# A helical minibinder on a bacterial methyltransferase

A tryptophan, with its broad, flat indole ring, sat at the end of a short aromatic stretch in the target, a bacterial SAM-dependent methyltransferase. Around it lay the site for a 65-residue, three-helix minibinder. Every structure and binding effect described here was predicted by a model, and none should be taken as an experimental finding.

Target sequence: MNKDKIRAAYKESKNIYDDVLTHKGLLSKIYINFFWGVDDLVIAEKILSWIPDDFSGQLLDVPVGTGVFTHKKYQKIENAKIVGLDYSDDMLEKAEIRFKDIKNIELIQGDVGSLQFEDNSFDIVLSMNGFHVFPDKKMAFSEVFRVLKPDGKFIGCFYIQKEKLLTDIVVNMVLKRKGWFSSDQLTKDEVITVLNKQYKKVRVENKNAMIWFNCENKNLTR

Starting binder: SMDIFMRALSSQFDLNTESGRGGFSMALKAYPDYIADLMGFSDEQREKLRDFFDDEFEKFVDKLD

The two are predicted to dock like this:
């Protein structure tokens, strides 16, 4: 096995990958999905399909992130009111740029564990790739439940543990040990338990380390 | 340990071929960005993770005797 050929291939791949990144984040997502079997584009498209194109209600997007997956959908739901919330000013700055053409979105800085909205304010709460990074997941689920209307819909996806060994190794043995990430992760069964307690109609699926869900009709008998 | 990760990833490619070395290299270069996106890392955290994987790559190649 020729070590110099392996090093040369790695150096060349860096140059190629840097070129892919200059074509927008979408191309890098397609590339990652191919090599790592991560279907986050497909999952995002499925989740967003649960928002009708003629939706005219109030939608909370938390965390809004950079808006890479949601931009196309938000162009279509022109009669809705969209509130995008993120804790990170860096993410909001990027979202402001991406959503420049979206007239019906308000971007605010906030903490999902302490939302500044009234009870029963939103028809839809969308949370893609967020819950696994939230520091207080119990409060995050509780606040989403609180601000969601009784007949509202909670939809989203996030990373779960105990489903893919390689991802768990990097998260738990590298990121947490280096102090780059501190949030504890939920298992599939823990997510199902929480959602079935909060909602009457719960649909949950997973592939590898990603779970996605559609929850409707709040359980108000607590 | 990253040794388990590198062995598992490398086993999916034939490193004796140009296409296998290319595939391994491209998959490994993309992985820190996949993780950074998944975990909501800042640009600074993403660069630290990229550098970490570059260092782990060199350690892995050195062990291939």
């Amino acid at each position: 096995m020729n070590k110099d050929k392996i090093r040369a291939a790695y150096k060349e791949s860096k140059n190629i990958y840097d070129d892919v990144l200059t074509h927008k984040g979408l191309l890098s997502k397609i590339y990652i999905n191919f090599f790592w079997g991560v279907d986050d584009l497909v999952i995002a498209e499925k989740i967003l399909s649960w928002i009708p194109d003629d939706f005219s209600g109030q939608l909370l997007d938390v965390p809004v992130g950079t808006g890479v997956f949601t931009h196309k959908k938000y162009q279509k739901i022109e009669n809705a009111k969209i509130v995008g919330l993120d804790y990170s000013d860096d993410m909001l700055e990027k979202a402001e740029i991406r959503f420049k053409d979206i007239k019906n979105i308000e971007l605010i800085q906030g903490d999902v564990g302490s939302l500044q909205f009234e009870d029963n304010s939103f028809d839809i709460v969308l949370s893609m790739n967020g819950f696994h990074v939230f520091p207080d997941k119990k409060m995050a689920f509780s606040e989403v439940f609180r601000v969601l209307k009784p007949d509202g819909k909670f939809i989203g996806c996030f990373y779960i543990q105990k489903e893919k060994l390689l991802t768990d190794i990097v998260v738990n043995m590298v990121l947490k040990r280096k102090g780059w990430f501190s949030s504890d992760q939920l298992t599939k069964d823990e997510v199902i338990t929480v959602l079935n307690k909060q909602y009457k109609k719960v649909r949950v699926e997973n592939k590898n380390a990603m779970i996605w869900f559609n929850c409707e009709n709040k359980n108000l008998t607590r | 340990s990253m040794d388990i990760f590198m062995r598992a990833l490398s086993s999916q490619f034939d490193l004796n071929t140009e296409s296998g070395r290319g595939g391994f290299s491209m998959a490994l270069k993309a992985y820190p960005d996949y993780i950074a996106d998944l975990m909501g890392f800042s640009d600074e955290q993403r660069e630290k993770l990229r550098d970490f994987f570059d260092d782990e790559f060199e350690k892995f190649v050195d062990k291939l005797d």

The tryptophan was target W36. Binder helix 2 ran past it, while helices 1 and 3 reached the surrounding target helices. Edits always refer to the binder, and each variant was built on and compared with the current lead, initially the starting design.

## The target's flanking helices

F5->Y with F57->Y was predicted to weaken binding greatly. Binder F5, in helix 1, had rested against target L166 and V170, and F57, in helix 3, against target I6, R7 and Y10. The variant could not be placed reliably. Each edit added a hydroxyl, which may have been costly to bury among nonpolar groups, though neither could be blamed alone.

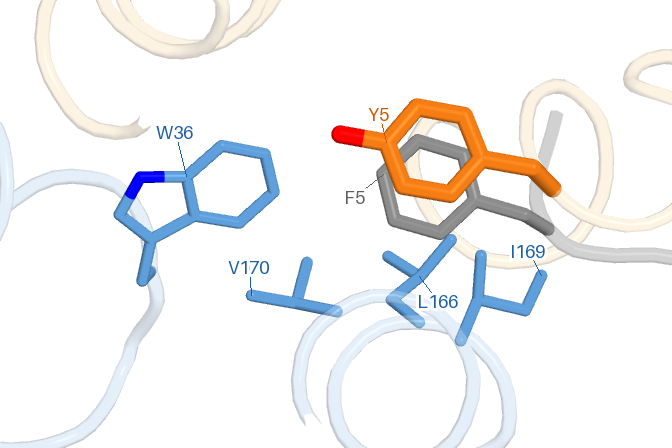
F5->Y near target W36, L166, I169 and V170, with the old side chain gray, the new one orange and target residues blue. These views use one predicted model apiece and draw its polar contacts as dashes; the description keeps to bonds found in a majority of the models.

Think of L15->A with D33->S as a predicted downgrade to binding. Binder L15, in a loop, had covered target M1 and I6, while D33 in helix 2 had touched and hydrogen-bonded to target Y17. No dependable complex emerged, and the shorter side chains may simply have fallen short of those partners.

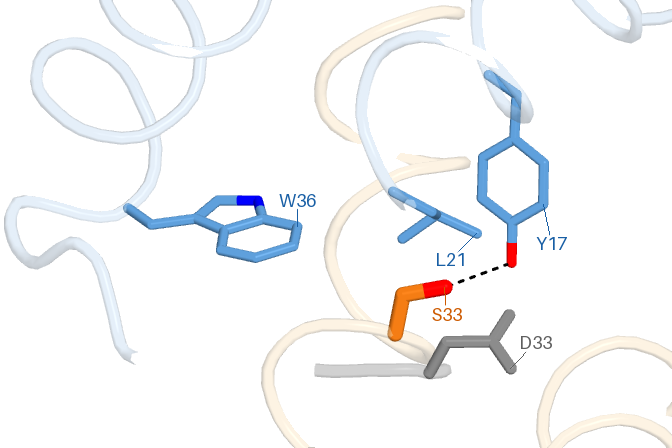
D33->S near target Y17, L21 and W36.

The binder was next changed by L15->F and S25->T, with no net effect on predicted binding. Binder F15 kept target I6 but let go of M1. In helix 2, S25 had touched target A9 and Y10 and hydrogen-bonded to the Y10 backbone. Threonine kept the packing, added I6, and bonded instead to S13 and the A9 backbone. These exchanges apparently balanced, and the starting design remained the current lead.

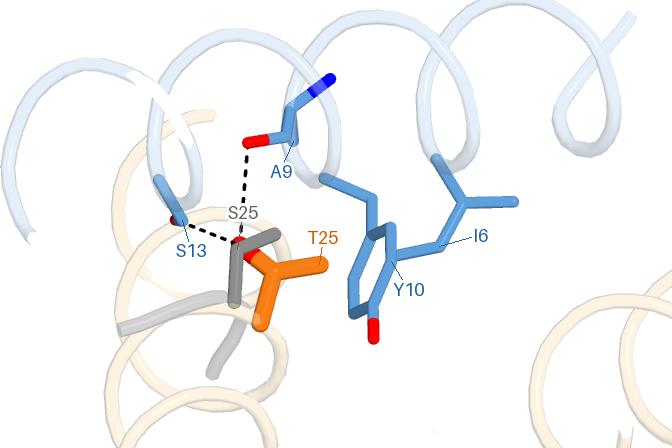
S25->T near target I6, A9, Y10 and S13.

## Helix 2 along the target's aromatic stretch

Binding-wise, the R21->K, Y31->E variant was severely impaired in the model. Binder R21 had lain against target K5 and I6, and lysine preserved its positive charge beside K5. Binder Y31 had packed against target W36 and V170. The new arrangement was uncertain, but replacing an aromatic ring with a carboxylate on that nonpolar surface seemed the likelier cause.

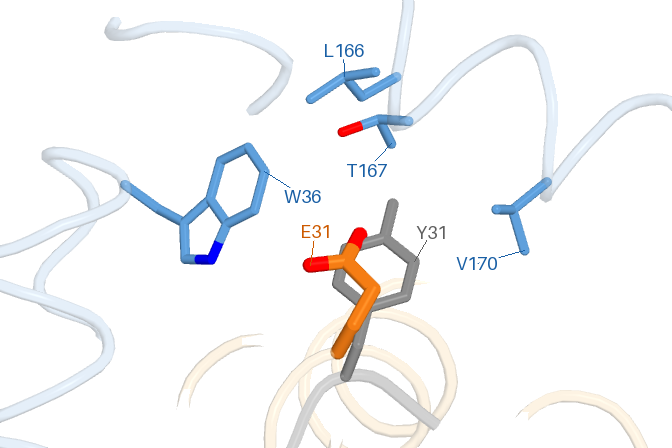
Y31->E near target W36, L166, T167 and V170.

The G23->F, A30->T mutant had its predicted binding roughly preserved. Binder G23 had only grazed target F35, whereas phenylalanine met both F34 and F35. Binder T30 retained alanine's contact with target Y17, gave up target Y31 and hydrogen-bonded to W36. Meanwhile binder A27 lost its packing against W36, and binder D37 drew near the like-charged target D40. Such costs may have offset the gains, and neither edit was kept.

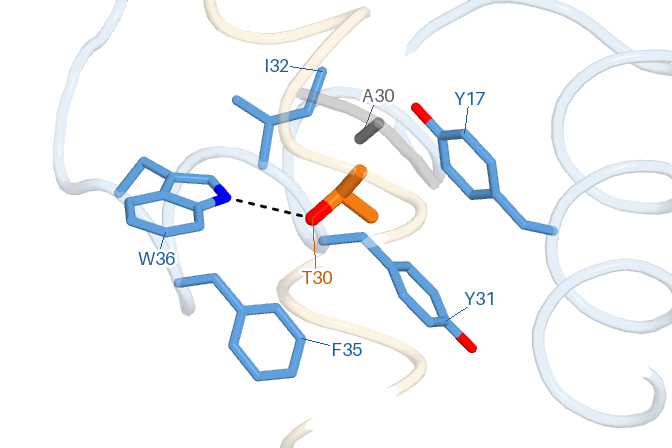
A30->T near target Y17, Y31, I32, F35 and W36.

Here A27->N with M39->L lowered predicted binding sharply. Binder A27 had sat against target F35 and W36, its backbone hydrogen-bonded to W36. Binder M39, at the end of helix 2, had reached target H132, V171 and F181. The model found no convincing placement. Asparagine may have crowded a close approach, and branched leucine may have fitted poorly where flexible methionine had lain.

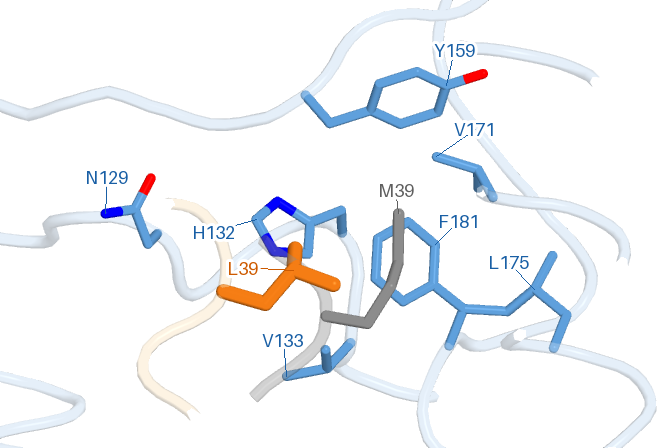
M39->L near target N129, H132, V133, Y159, V171, L175 and F181.

Y31->N with L49->F was predicted to weaken binding greatly, and left the binding geometry unresolved. Binder Y31 again gave up the ring that had met target W36 and V170, while L49 in helix 3, which had leaned on target W180, grew bulkier. Both polar replacements of Y31 thus accompanied large losses, suggesting that the ring mattered, although neither was tested alone.

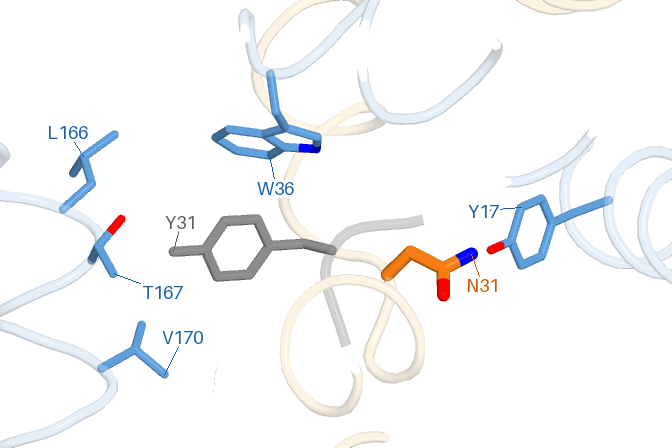
Y31->N, laid onto the earlier design's pose, near target Y17, W36, L166, T167 and V170.

## The binder's loops and helix 3

Think of G40->V with L64->I as about neutral for predicted binding. Binder G40, in the loop after helix 2, had scarcely reached target M91, and valine met target V133 instead. Near the binder's tail, I64 kept leucine's contact with target M1 and added a backbone hydrogen bond to K3. These peripheral contacts apparently added little, and the current lead stayed unchanged.

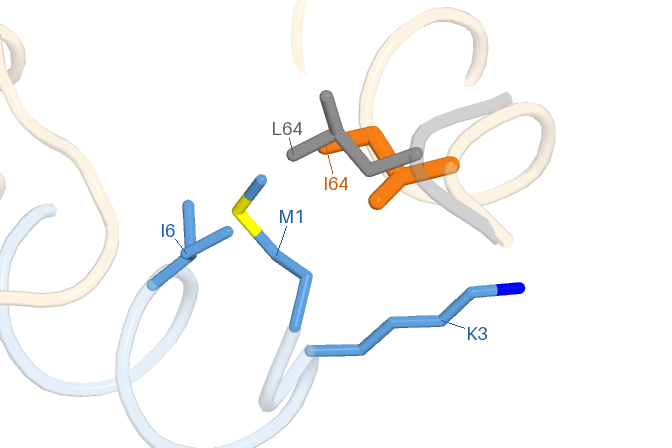
L64->I near target M1, K3 and I6.

The binder was then changed by L15->K and L64->A, and the predicted result was impaired binding. Both leucines had touched target M1, and L15 had also covered I6. With no trustworthy pose, the cause remained an inference: the edits removed nonpolar cover and put a positive charge near a lysine-rich target helix. At position 15, alanine and lysine had now appeared in weaker variants and phenylalanine in a neutral one.

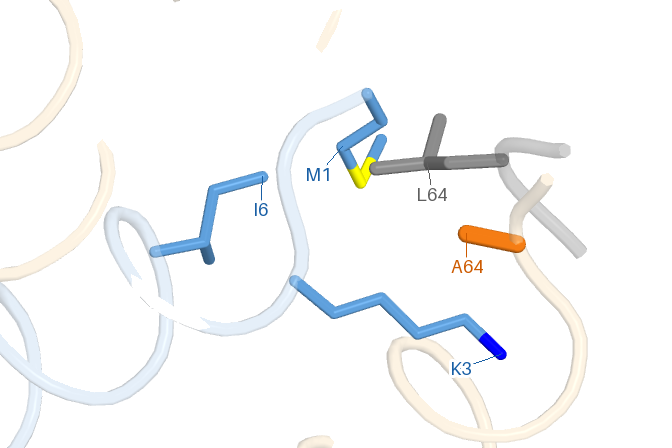
L64->A near target M1, K3 and I6.

Binding-wise, the L49->Y, F57->Y variant was heavily impaired in the prediction, with no settled pose. Binder L49 had met target W180, and F57 had nestled among target I6, R7 and Y10. Both aromatic replacements of L49, and both appearances of F57->Y, came with large losses. Limited room would explain either pattern, but companion edits prevented a firm assignment.

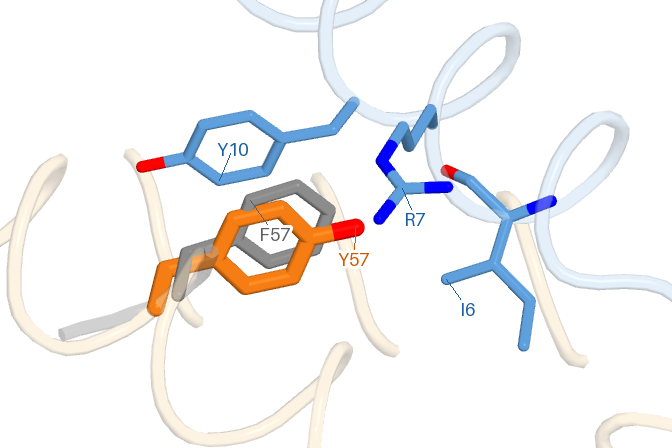
F57->Y, laid onto the earlier design's pose, near target I6, R7 and Y10.

## The end of helix 2

The L38->Y, M39->L mutant showed diminished binding in the model. Binder L38 had touched target Y159 and hydrogen-bonded through its backbone to H132, while M39 had lain among target H132, V171 and F181. The variant had no reliable placement. Leucine at 39 had now featured in two weaker variants, perhaps because it could not match methionine's reach.

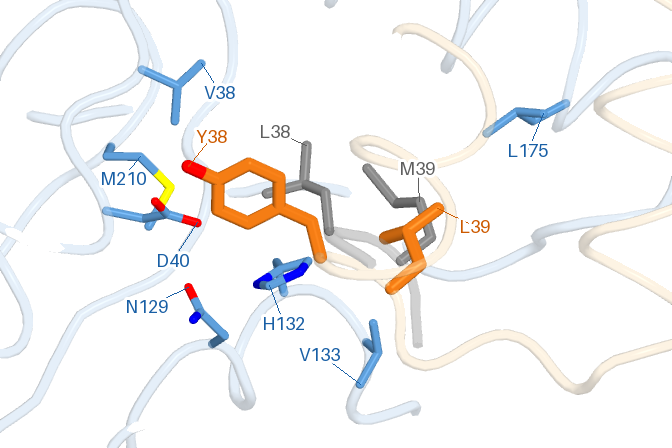
M39->L and L38->Y, laid onto the earlier design's pose, near target V38, D40, N129, H132, V133, L175 and M210.

Here L38->Y with M39->Y raised predicted binding greatly, and the variant became the current lead. Both side chains found new surroundings. Binder Y38 lay against target D40, I43, N208 and M210 and hydrogen-bonded to the K207 backbone. Binder Y39 kept F181, added target Y159, T167 and M210, and hydrogen-bonded to the A209 backbone.

This variant differed from the preceding one only at position 39, so tyrosine was clearly favored over leucine there when Y38 was present. Its ring probably filled the space while its hydroxyl reached a polar partner. The separate contribution of Y38 remained unknown.

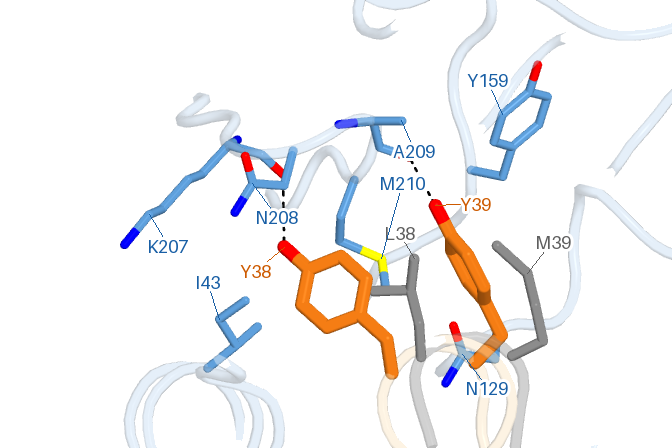
M39->Y and L38->Y, with the old binder laid onto the new pose, near target I43, N129, Y159, K207, N208, A209 and M210.

Y34->L with Y39->N, made on this double-tyrosine background, was predicted to weaken binding greatly. Binder Y34 had rested on target W36 and V38, and Y39 had spanned target Y159, T167, F181 and M210. No credible pose was found. Asparagine could offer hydrogen bonds but lacked tyrosine's length and ring, a plausible cause, although losing Y34 may also have contributed.

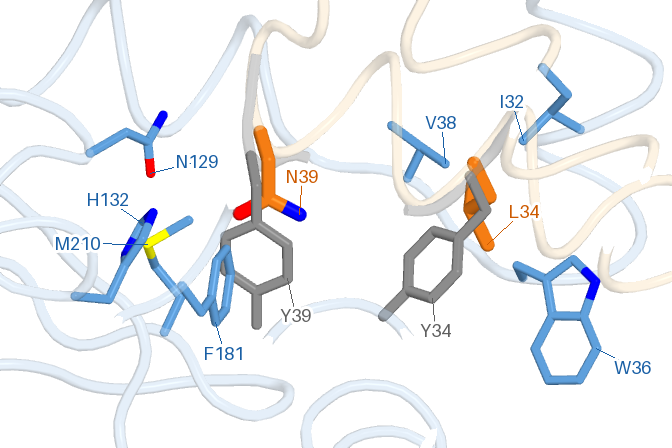
Y39->N and Y34->L, laid onto the earlier design's pose, near target I32, W36, V38, N129, H132, F181 and M210.

## Helix 1 and the charged rim

Think of F5->H with D43->P as a large downgrade to predicted binding. Binder F5 had sat on target L166, I169 and V170, and D43, at the start of helix 3, had formed a salt bridge with target K24. The variant's placement was uncertain. Histidine, like tyrosine earlier, brought polarity to a greasy patch, while proline removed the charge and may have constrained the backbone.

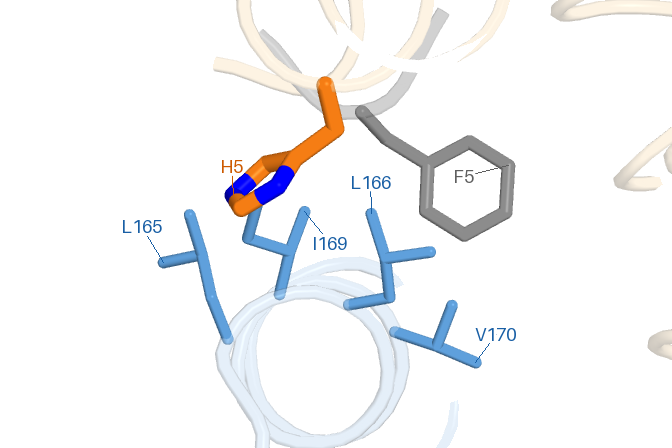
F5->H, laid onto the earlier design's pose, near target L165, L166, I169 and V170.

The binder was changed by L15->F and K29->L. What followed was enhanced predicted binding, and both edits entered the current lead. Binder F15 again touched target I6 and released M1. Binder K29 had packed against target K14 and Y17, with its charge close to that of K14. Leucine kept those contacts and extended to target Y10 and S13, while binder E44 gained a salt bridge with target K94. Since L15->F had earlier appeared in a neutral variant, relief of repulsion at 29 was the likelier explanation, though the backgrounds differed.

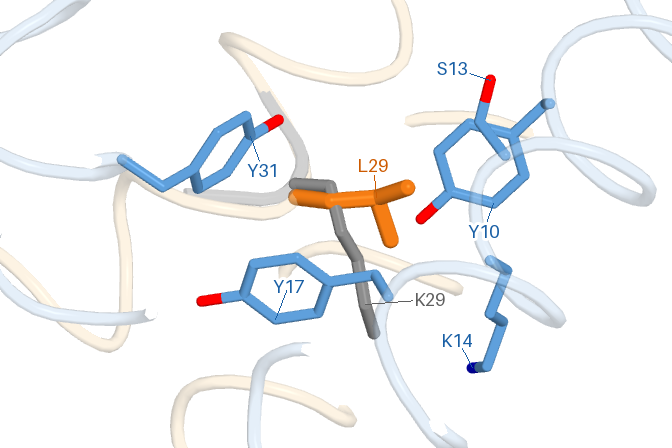
K29->L near target Y10, S13, K14, Y17 and Y31.

Binding-wise, the M2->S, E44->M variant was modelled as impaired. Binder S2 still touched target M173, as methionine had, but with much less nonpolar surface. Binder M44 lost glutamate's salt bridge to target K94 and found no stable partner. Binder F5 also slipped from target I169, and new contacts from binder F52 and F53 to M173 apparently did not compensate. Neither edit was kept.

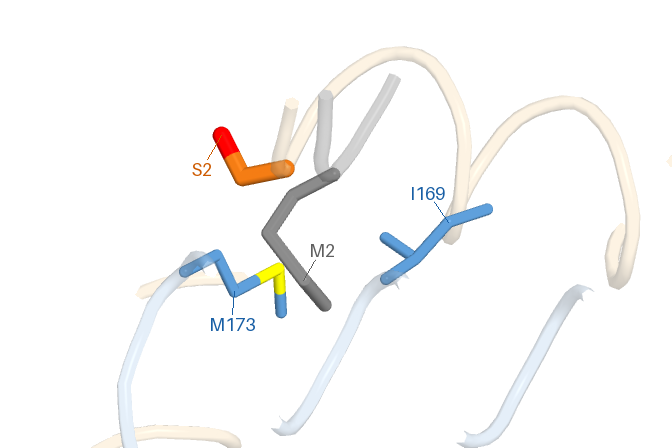
M2->S near target I169 and M173.

## The interface as a whole

The best design carried L15->F, K29->L, L38->Y and M39->Y. It was predicted to bind far better than the start, with a confidently modelled interface.

Final binder: SMDIFMRALSSQFDFNTESGRGGFSMALLAYPDYIADYYGFSDEQREKLRDFFDDEFEKFVDKLD

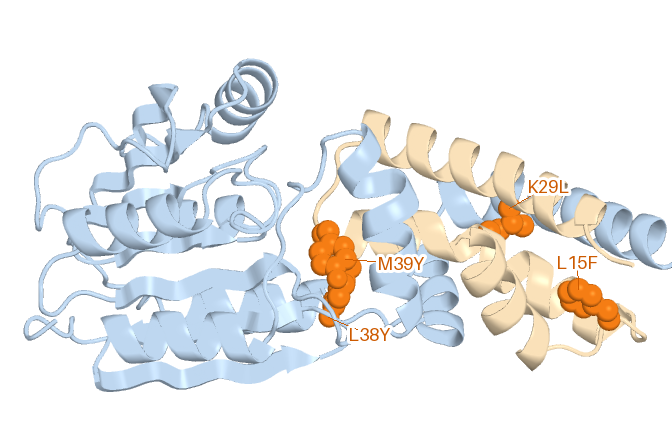
The final complex, with the target pale blue, the binder pale orange and side chains that differ from the start as orange spheres.

The predictions favored tyrosines at binder positions 38 and 39, combining packing around target M210 with hydrogen bonds to the backbone of K207 and A209. They also favored uncharged leucine at 29 beside target K14, together with a large hydrophobic residue at 15 against target I6.

Although paired edits left individual roles uncertain, the predictions supported keeping binder Y31 and Y34 on target W36, F5 on the L166, I169 and V170 patch, and F57 against the target's first helix. Small A27 and aliphatic L49 appeared to suit their close surroundings, while binder D33 and E44 supplied acidic partners for target Y17 and K94.

The changes to avoid, on this evidence, were added polarity at binder positions 5 and 57, small polar or acidic residues at 31, aromatic bulk at 49, and leucine or asparagine at 39. Extra contacts around 23, 25, 30, 40 and 64 brought no clear predicted benefit.